User: The target is a bacterial ferredoxin, and the site is a mostly helical surface with adjoining loops. The binder is a 63-residue minibinder.

Target sequence: MPDAVSLDLRQAQRSKAEAIGVPATRRHIFLCCDQARPKCCDRDRSIAAWDYLKARLLALGLADQGGVARTKANCLRICAGGPIALVYPEGVWYGACDPPVLEQIIQQHLIGGQVVHAHAIAVQPLTGSDAQCTV

Starting binder: MRFEFSDSTTERSVYRMMADYLAERYAENGGEWDESLSEELAAAKAEFYAFAEKNGFDLELDQ

Predicted complex (target, then binder):
């Protein structure tokens, strides 16, 4: 009984991962948003940025099976000049990510693969793929 | 109501309308955030969610 329940849970988790496009992900954007104690920018400002990002990615067909994953993060630890965004795998940290800046990130980076240097705080790709074929 | 929803409005169209609205309001504000946008954007978001709920779209899933 415990193993059957555990397998059912794992199947549900895998089905959700497929539904949100995990296997097709090419880039992943994280945005600091909705902090209980706002530090990177006003809470409502960050919520507007998140709403734009989500709506825009879905409208463009980039969400889910379109190759762009998104995560609403409570804090990315850069506590000034927000909203702060982080895009992997290129490891680019962006500031002042209101809708106009987010649109540049979407078009130039998430679609076009080019860092938006005017708004980049730091660029640090994750090293290597030492762990190829891990799962 | 600031948005024209119809029986032919799809979930993807709702997202497009929301993104376009946000882009337009920021452009009208010189590309800048200010506090005057807070209540206006919250009210517009409430209209989108009301339509989504009425039509069975789950706009709150996974945010």

How do they meet?

Reply: All structures and binding effects here are computed, not measured. The binder's first helix lies along target Y52, A55 and A59, reaching P99 and P100. Its second helix faces target D44 and D51.

User: Would you expect the binder substitutions Y15I/S38E to loosen its hold?

Reply: Yes, the predicted hold is far looser, with no reliable pose. Binder Y15 had rested on target A55 and L58, and S38 had hydrogen-bonded to target D44. Losing the ring or adding acid beside D44 could each hurt.

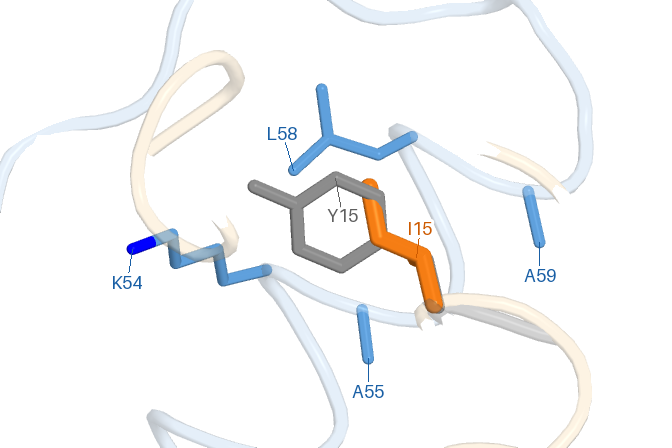
Y15I overlaid on the earlier pose near target A55 and L58, with the old side chain gray, the new orange and target residues blue. Only one of the repeated predictions is pictured each time, with dashes for its possible hydrogen bonds; only those that persist from model to model count as bonds in the text.

User: Predict the effect of R12A/G31A on complex formation.

Reply: It is predicted to be disfavoured. Binder R12 lay against target A59 and hydrogen-bonded to its backbone, whereas alanine hardly reaches it. That may explain the loss, since position 31 had little contact.

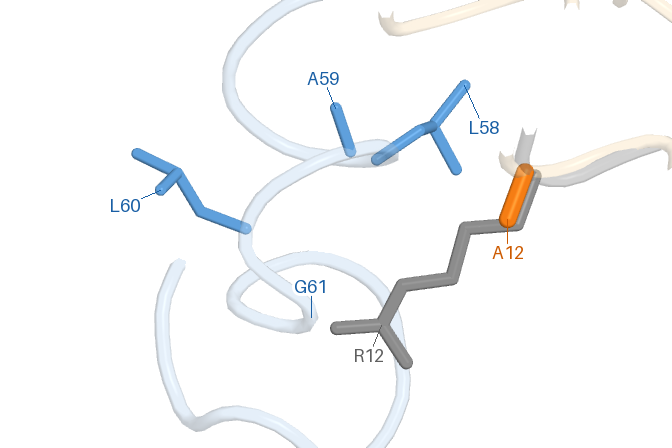
R12A beside target L58, A59 and L60.

User: Should R16K/Y26A/L61Y/Q63M bind worse than the current lead?

Reply: Yes, far worse in the predictions, with no dependable pose. Alanine removes the binder ring that covered target D98, P99 and P100, a plausible cause, though the other substitutions may contribute.

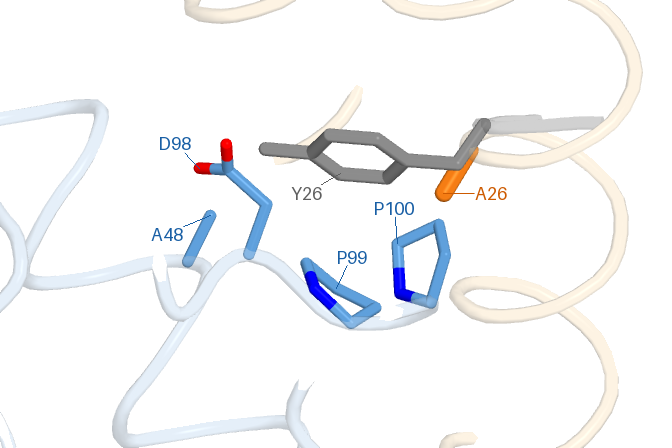
Y26A overlaid on the earlier pose near target D98, P99 and P100.

User: Is the F5Y/L22I/E28R/A43E variant a stronger binder or a weaker one?

Reply: Neither; predicted binding is equivalent. Binder I22 keeps target D51 and Y52 and adds P99, while binder S38 loses target D44. The other substituted positions make no lasting contact.

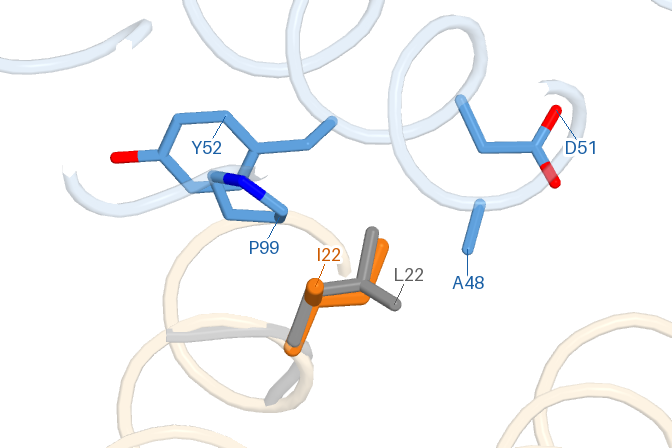
L22I among target D51, Y52 and P99.

User: Does R12W/L59W improve binding?

Reply: No, predicted binding declines. Binder W12 lies on target L58 and A59, and W59 on target K54 and A55, but the old hydrogen bonds to A59 and K54 disappear. Added bulk apparently fails to replace them.

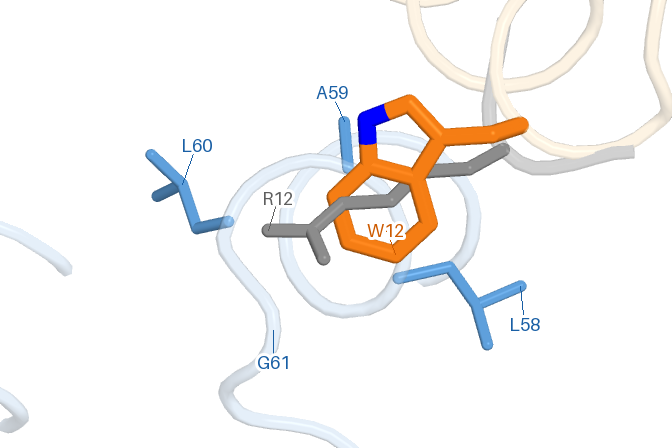
R12W beside target L58 and A59.

User: Would Y15F/A19N/L41I/L61I loosen the hold?

Reply: Yes, greatly, by prediction, and no convincing pose emerges. Binder A19 had nestled against target Y52, A55 and R56, where a larger, polar asparagine may fit poorly. Binder Y15 also loses its hydroxyl, so the cause is uncertain.

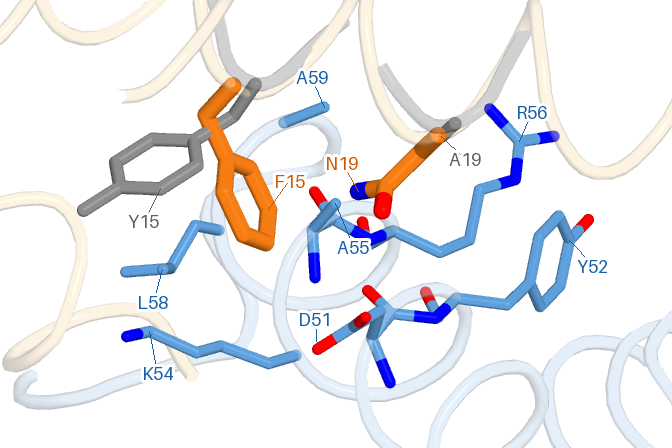
A19N and Y15F overlaid on the earlier pose near target Y52, A55, R56 and L58.

User: What does S13D/N55Q do to complex formation?

Reply: It is predicted to favour it, and this variant becomes the current lead. Neither binder position touches the target consistently, before or after, so contacts do not explain the gain.

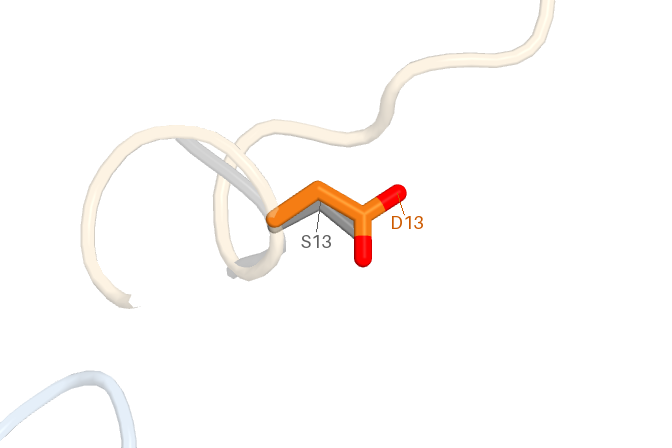
S13D, with no target residue close enough to draw.

User: Should L22I/L41W bind worse than this new lead?

Reply: No, it is expected to bind better, and both substitutions carry forward. Binder L41 only brushed target A48, whereas W41 lies against target D51 and hydrogen-bonds to it, as an indole NH can. Binder I22 retains target D51 and Y52. Tryptophan looks the likelier contributor, since L22I appeared in a neutral variant, but it is not tested alone.

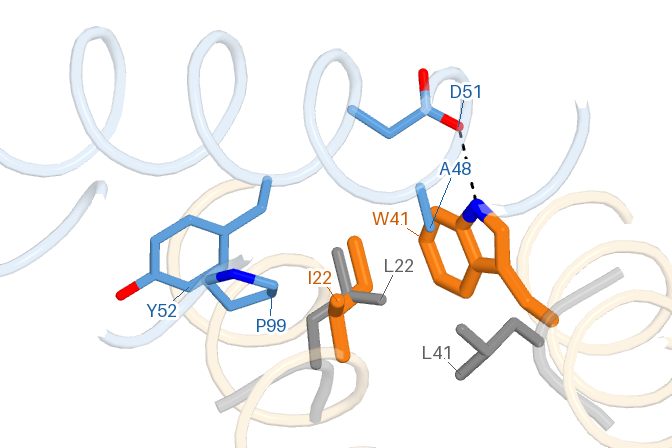
L22I and L41W near target A48, D51 and Y52.

User: Which describes Y15V/W41H, stronger or weaker?

Reply: Much weaker, as modelled. Binder V15 still touches target A55, L58 and A59, and H41 still hydrogen-bonds to target D51. Smaller side chains may cover these partners less well, and binder L59 loses its backbone bond to target K54.

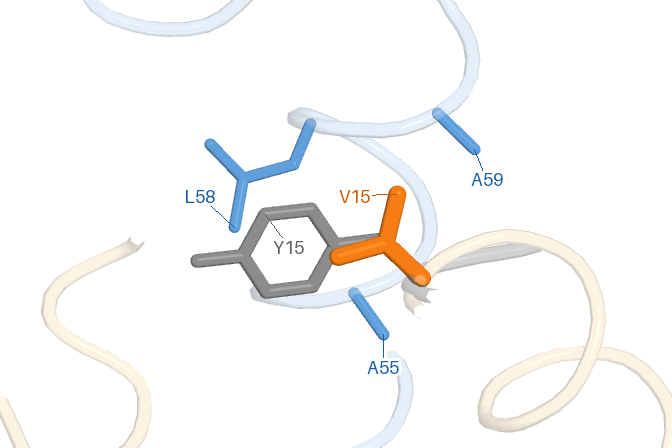
Y15V against target A55, L58 and A59.

User: Is binding improved with R16Y/A19I?

Reply: No, predicted binding falls sharply, although binder Y16 gains a hydrogen bond to the backbone of target A59. Binder I19 keeps alanine's partners, but its branched bulk may displace the helix: hydrogen bonds to target D98 and K54 vanish elsewhere.

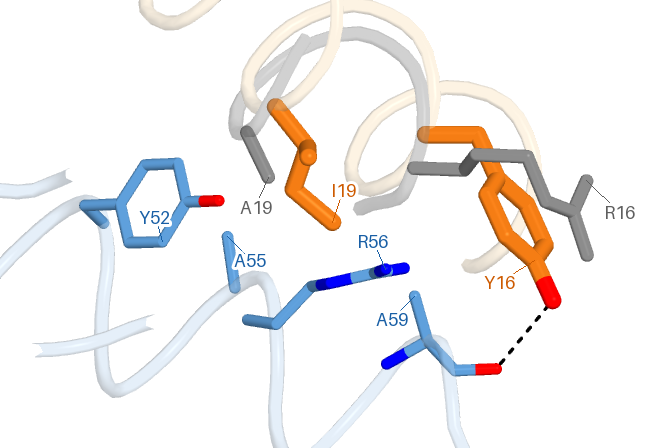
A19I and R16Y near target Y52, A55, R56 and A59.

User: Would you expect R12V/A19R/L59N/E60R to loosen the hold?

Reply: Yes, the modelled hold is far looser, and the pose changes. Binder R19 meets target L58 instead of Y52, A55 and R56, perhaps because arginine cannot fit alanine's place. Binder V12 leaves target A59, and positions 59 and 60 lose their backbone bonds to target K54.

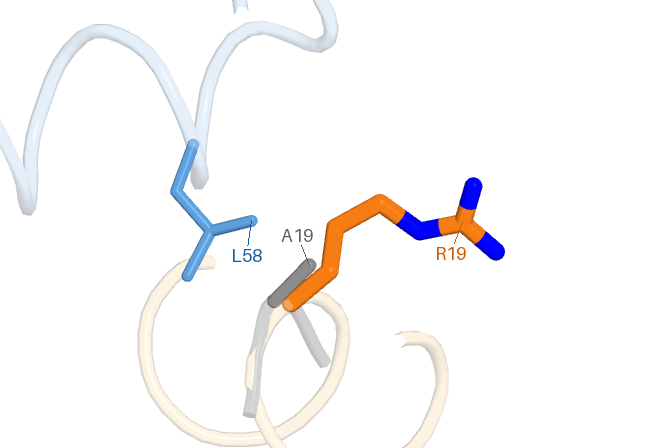
A19R near target L58, with the old binder overlaid on the new pose.

User: Predict how E32T/Q63N affects complex formation.

Reply: It is predicted to be essentially unaffected, so the current lead stays. Binder position 32 makes no lasting contact, and position 63 merely grazes target K72 instead of W50 and K54.

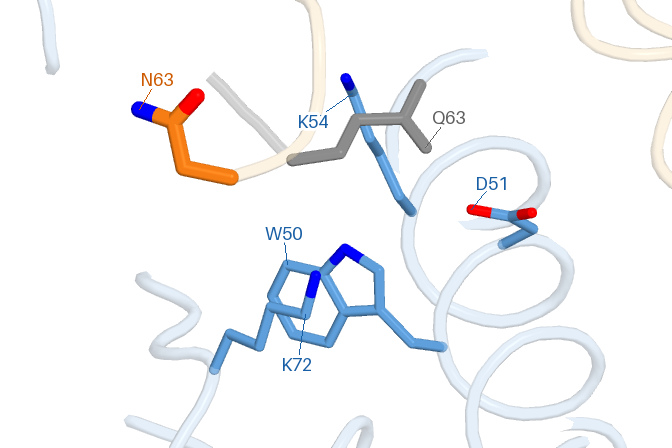
Q63N near target W50, K54 and K72.

User: Should A19L/L59A bind worse?

Reply: Yes, much worse by prediction, with no trustworthy pose. Leucine may crowd target Y52, A55 and R56. Binder L59 had bonded to target K54 through its backbone, which alanine also has, so position 19 is the stronger suspect.

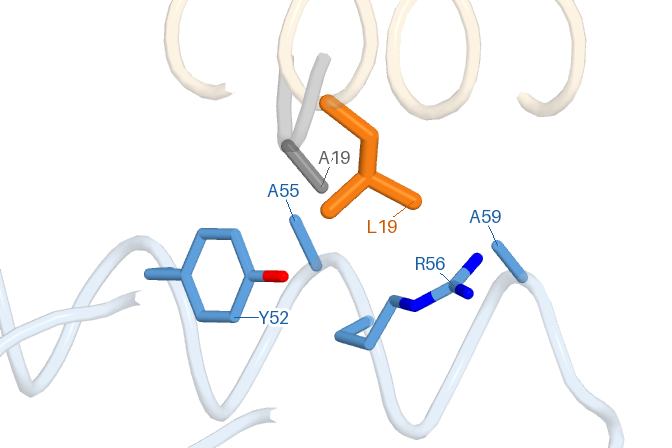
A19L near target Y52, A55 and R56.

User: Is A19Y/I22L/A23R/K45R stronger or weaker than the current lead?

Reply: Weaker, in the predictions. Binder Y19 extends to target A59, while binder R12 and Y15 lose that residue, suggesting the ring displaces its neighbours. Binder L22 trades target D51 for A48, and binder R45 preserves the salt bridge to D51.

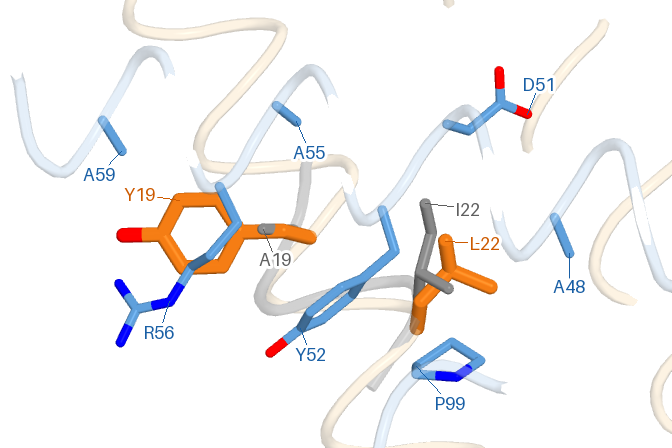
A19Y and I22L near target A48, Y52, A55 and A59.

User: Does M1Q/Y26F/D58K/Q63N improve binding?

Reply: Yes, predicted binding improves, making this the current lead. Binder F26 still covers target D98, P99 and P100 without tyrosine's hydrogen bond to D98, so the hydroxyl seems dispensable. Binder A23 settles against target Y52, and S38 regains its bond to target D44. The other substituted positions hardly touch the target, and no single substitution can be credited.

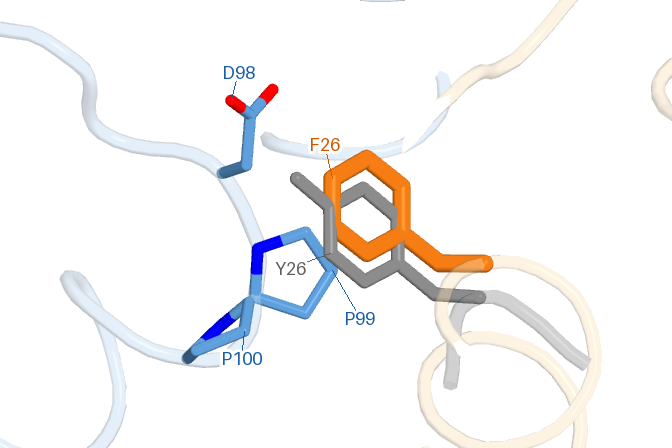
Y26F against target D98, P99 and P100.

User: Would Y15F/F26L loosen the hold?

Reply: Yes, the predicted hold is far looser. Binder L26 retains only target P99, losing D98 and P100, which suggests the prolines need a broad ring. Binder F15 keeps target L58 and A59 and adds A55, though its missing hydroxyl could still matter.

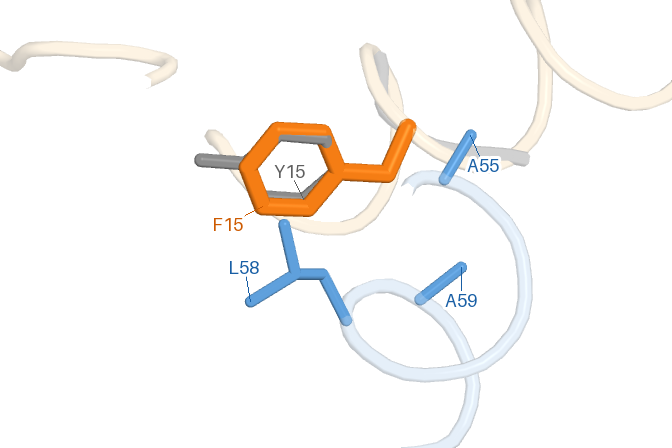
Y15F against target A55, L58 and A59.

User: How does R12V/E35R/S38D/L61Y affect complex formation?

Reply: It is predicted to be strongly disfavoured. Binder D38 replaces a hydrogen bond to target D44 with a nearby like charge, probably causing repulsion. Binder Y61 gains hydrogen bonds to target D51 but loses the backbone bond to target K54, while V12 still touches target A59.

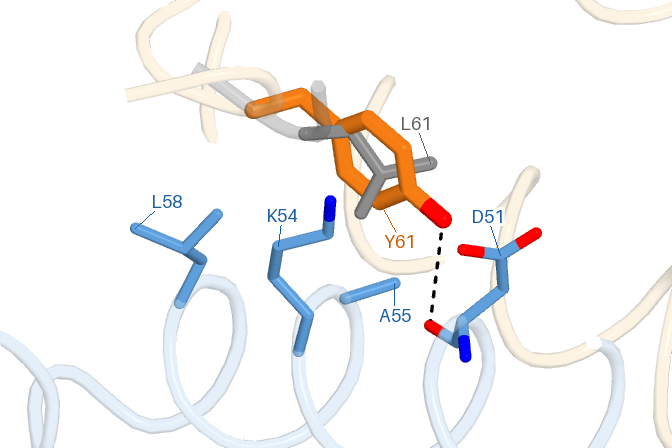
L61Y among target D51, K54, A55 and L58.

User: Should I22M/A23L/K45L/L61I bind worse than the current lead?

Reply: No, about the same is expected, and the lead stays. Binder M22 and I61 keep their predecessors' contacts. Binder L45 gives up the salt bridge to target D51, perhaps offset by L23 reaching the target prolines and binder D20 pairing with target R56.

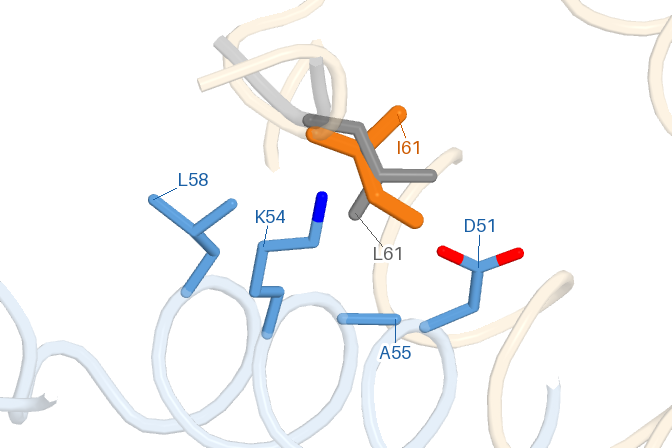
L61I near target K54 and A55.

User: Which design is best overall?

Reply: The one combining S13D/N55Q, L22I/L41W and M1Q/Y26F/D58K/Q63N. It is predicted to bind far better than the start, with a confidently modelled interface.

Final binder: QRFEFSDSTTERDVYRMMADYIAERFAENGGEWDESLSEEWAAAKAEFYAFAEKQGFKLELDN

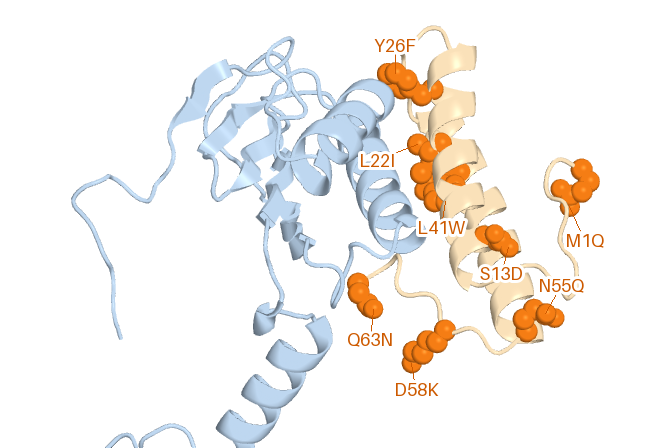
The final complex, with the target pale blue, the binder pale orange and side chains differing from the start as orange spheres.

User: What does this target want from a binder?

Reply: The predictions favour a close-fitting first helix: arginine at binder position 12 and tyrosine at 15 by target A59, small alanine at 19 against target Y52, A55 and R56, a nonpolar chain at 22 on Y52, and an aromatic ring at 26 over the target prolines.

Target D44 and D51 appear to suit hydrogen-bond donors, namely binder S38 and W41 respectively. Binder K45 adds a salt bridge that may be replaceable. Binder W33 lies on target D44, R45 and A48, and leucine or isoleucine at 61 rests on target K54 and A55.

The predictions argue against enlarging position 19, replacing R12 or Y15, removing the ring at 26, or putting an acid at 38. Since substitutions always come in groups here, these preferences are inferred from recurring patterns.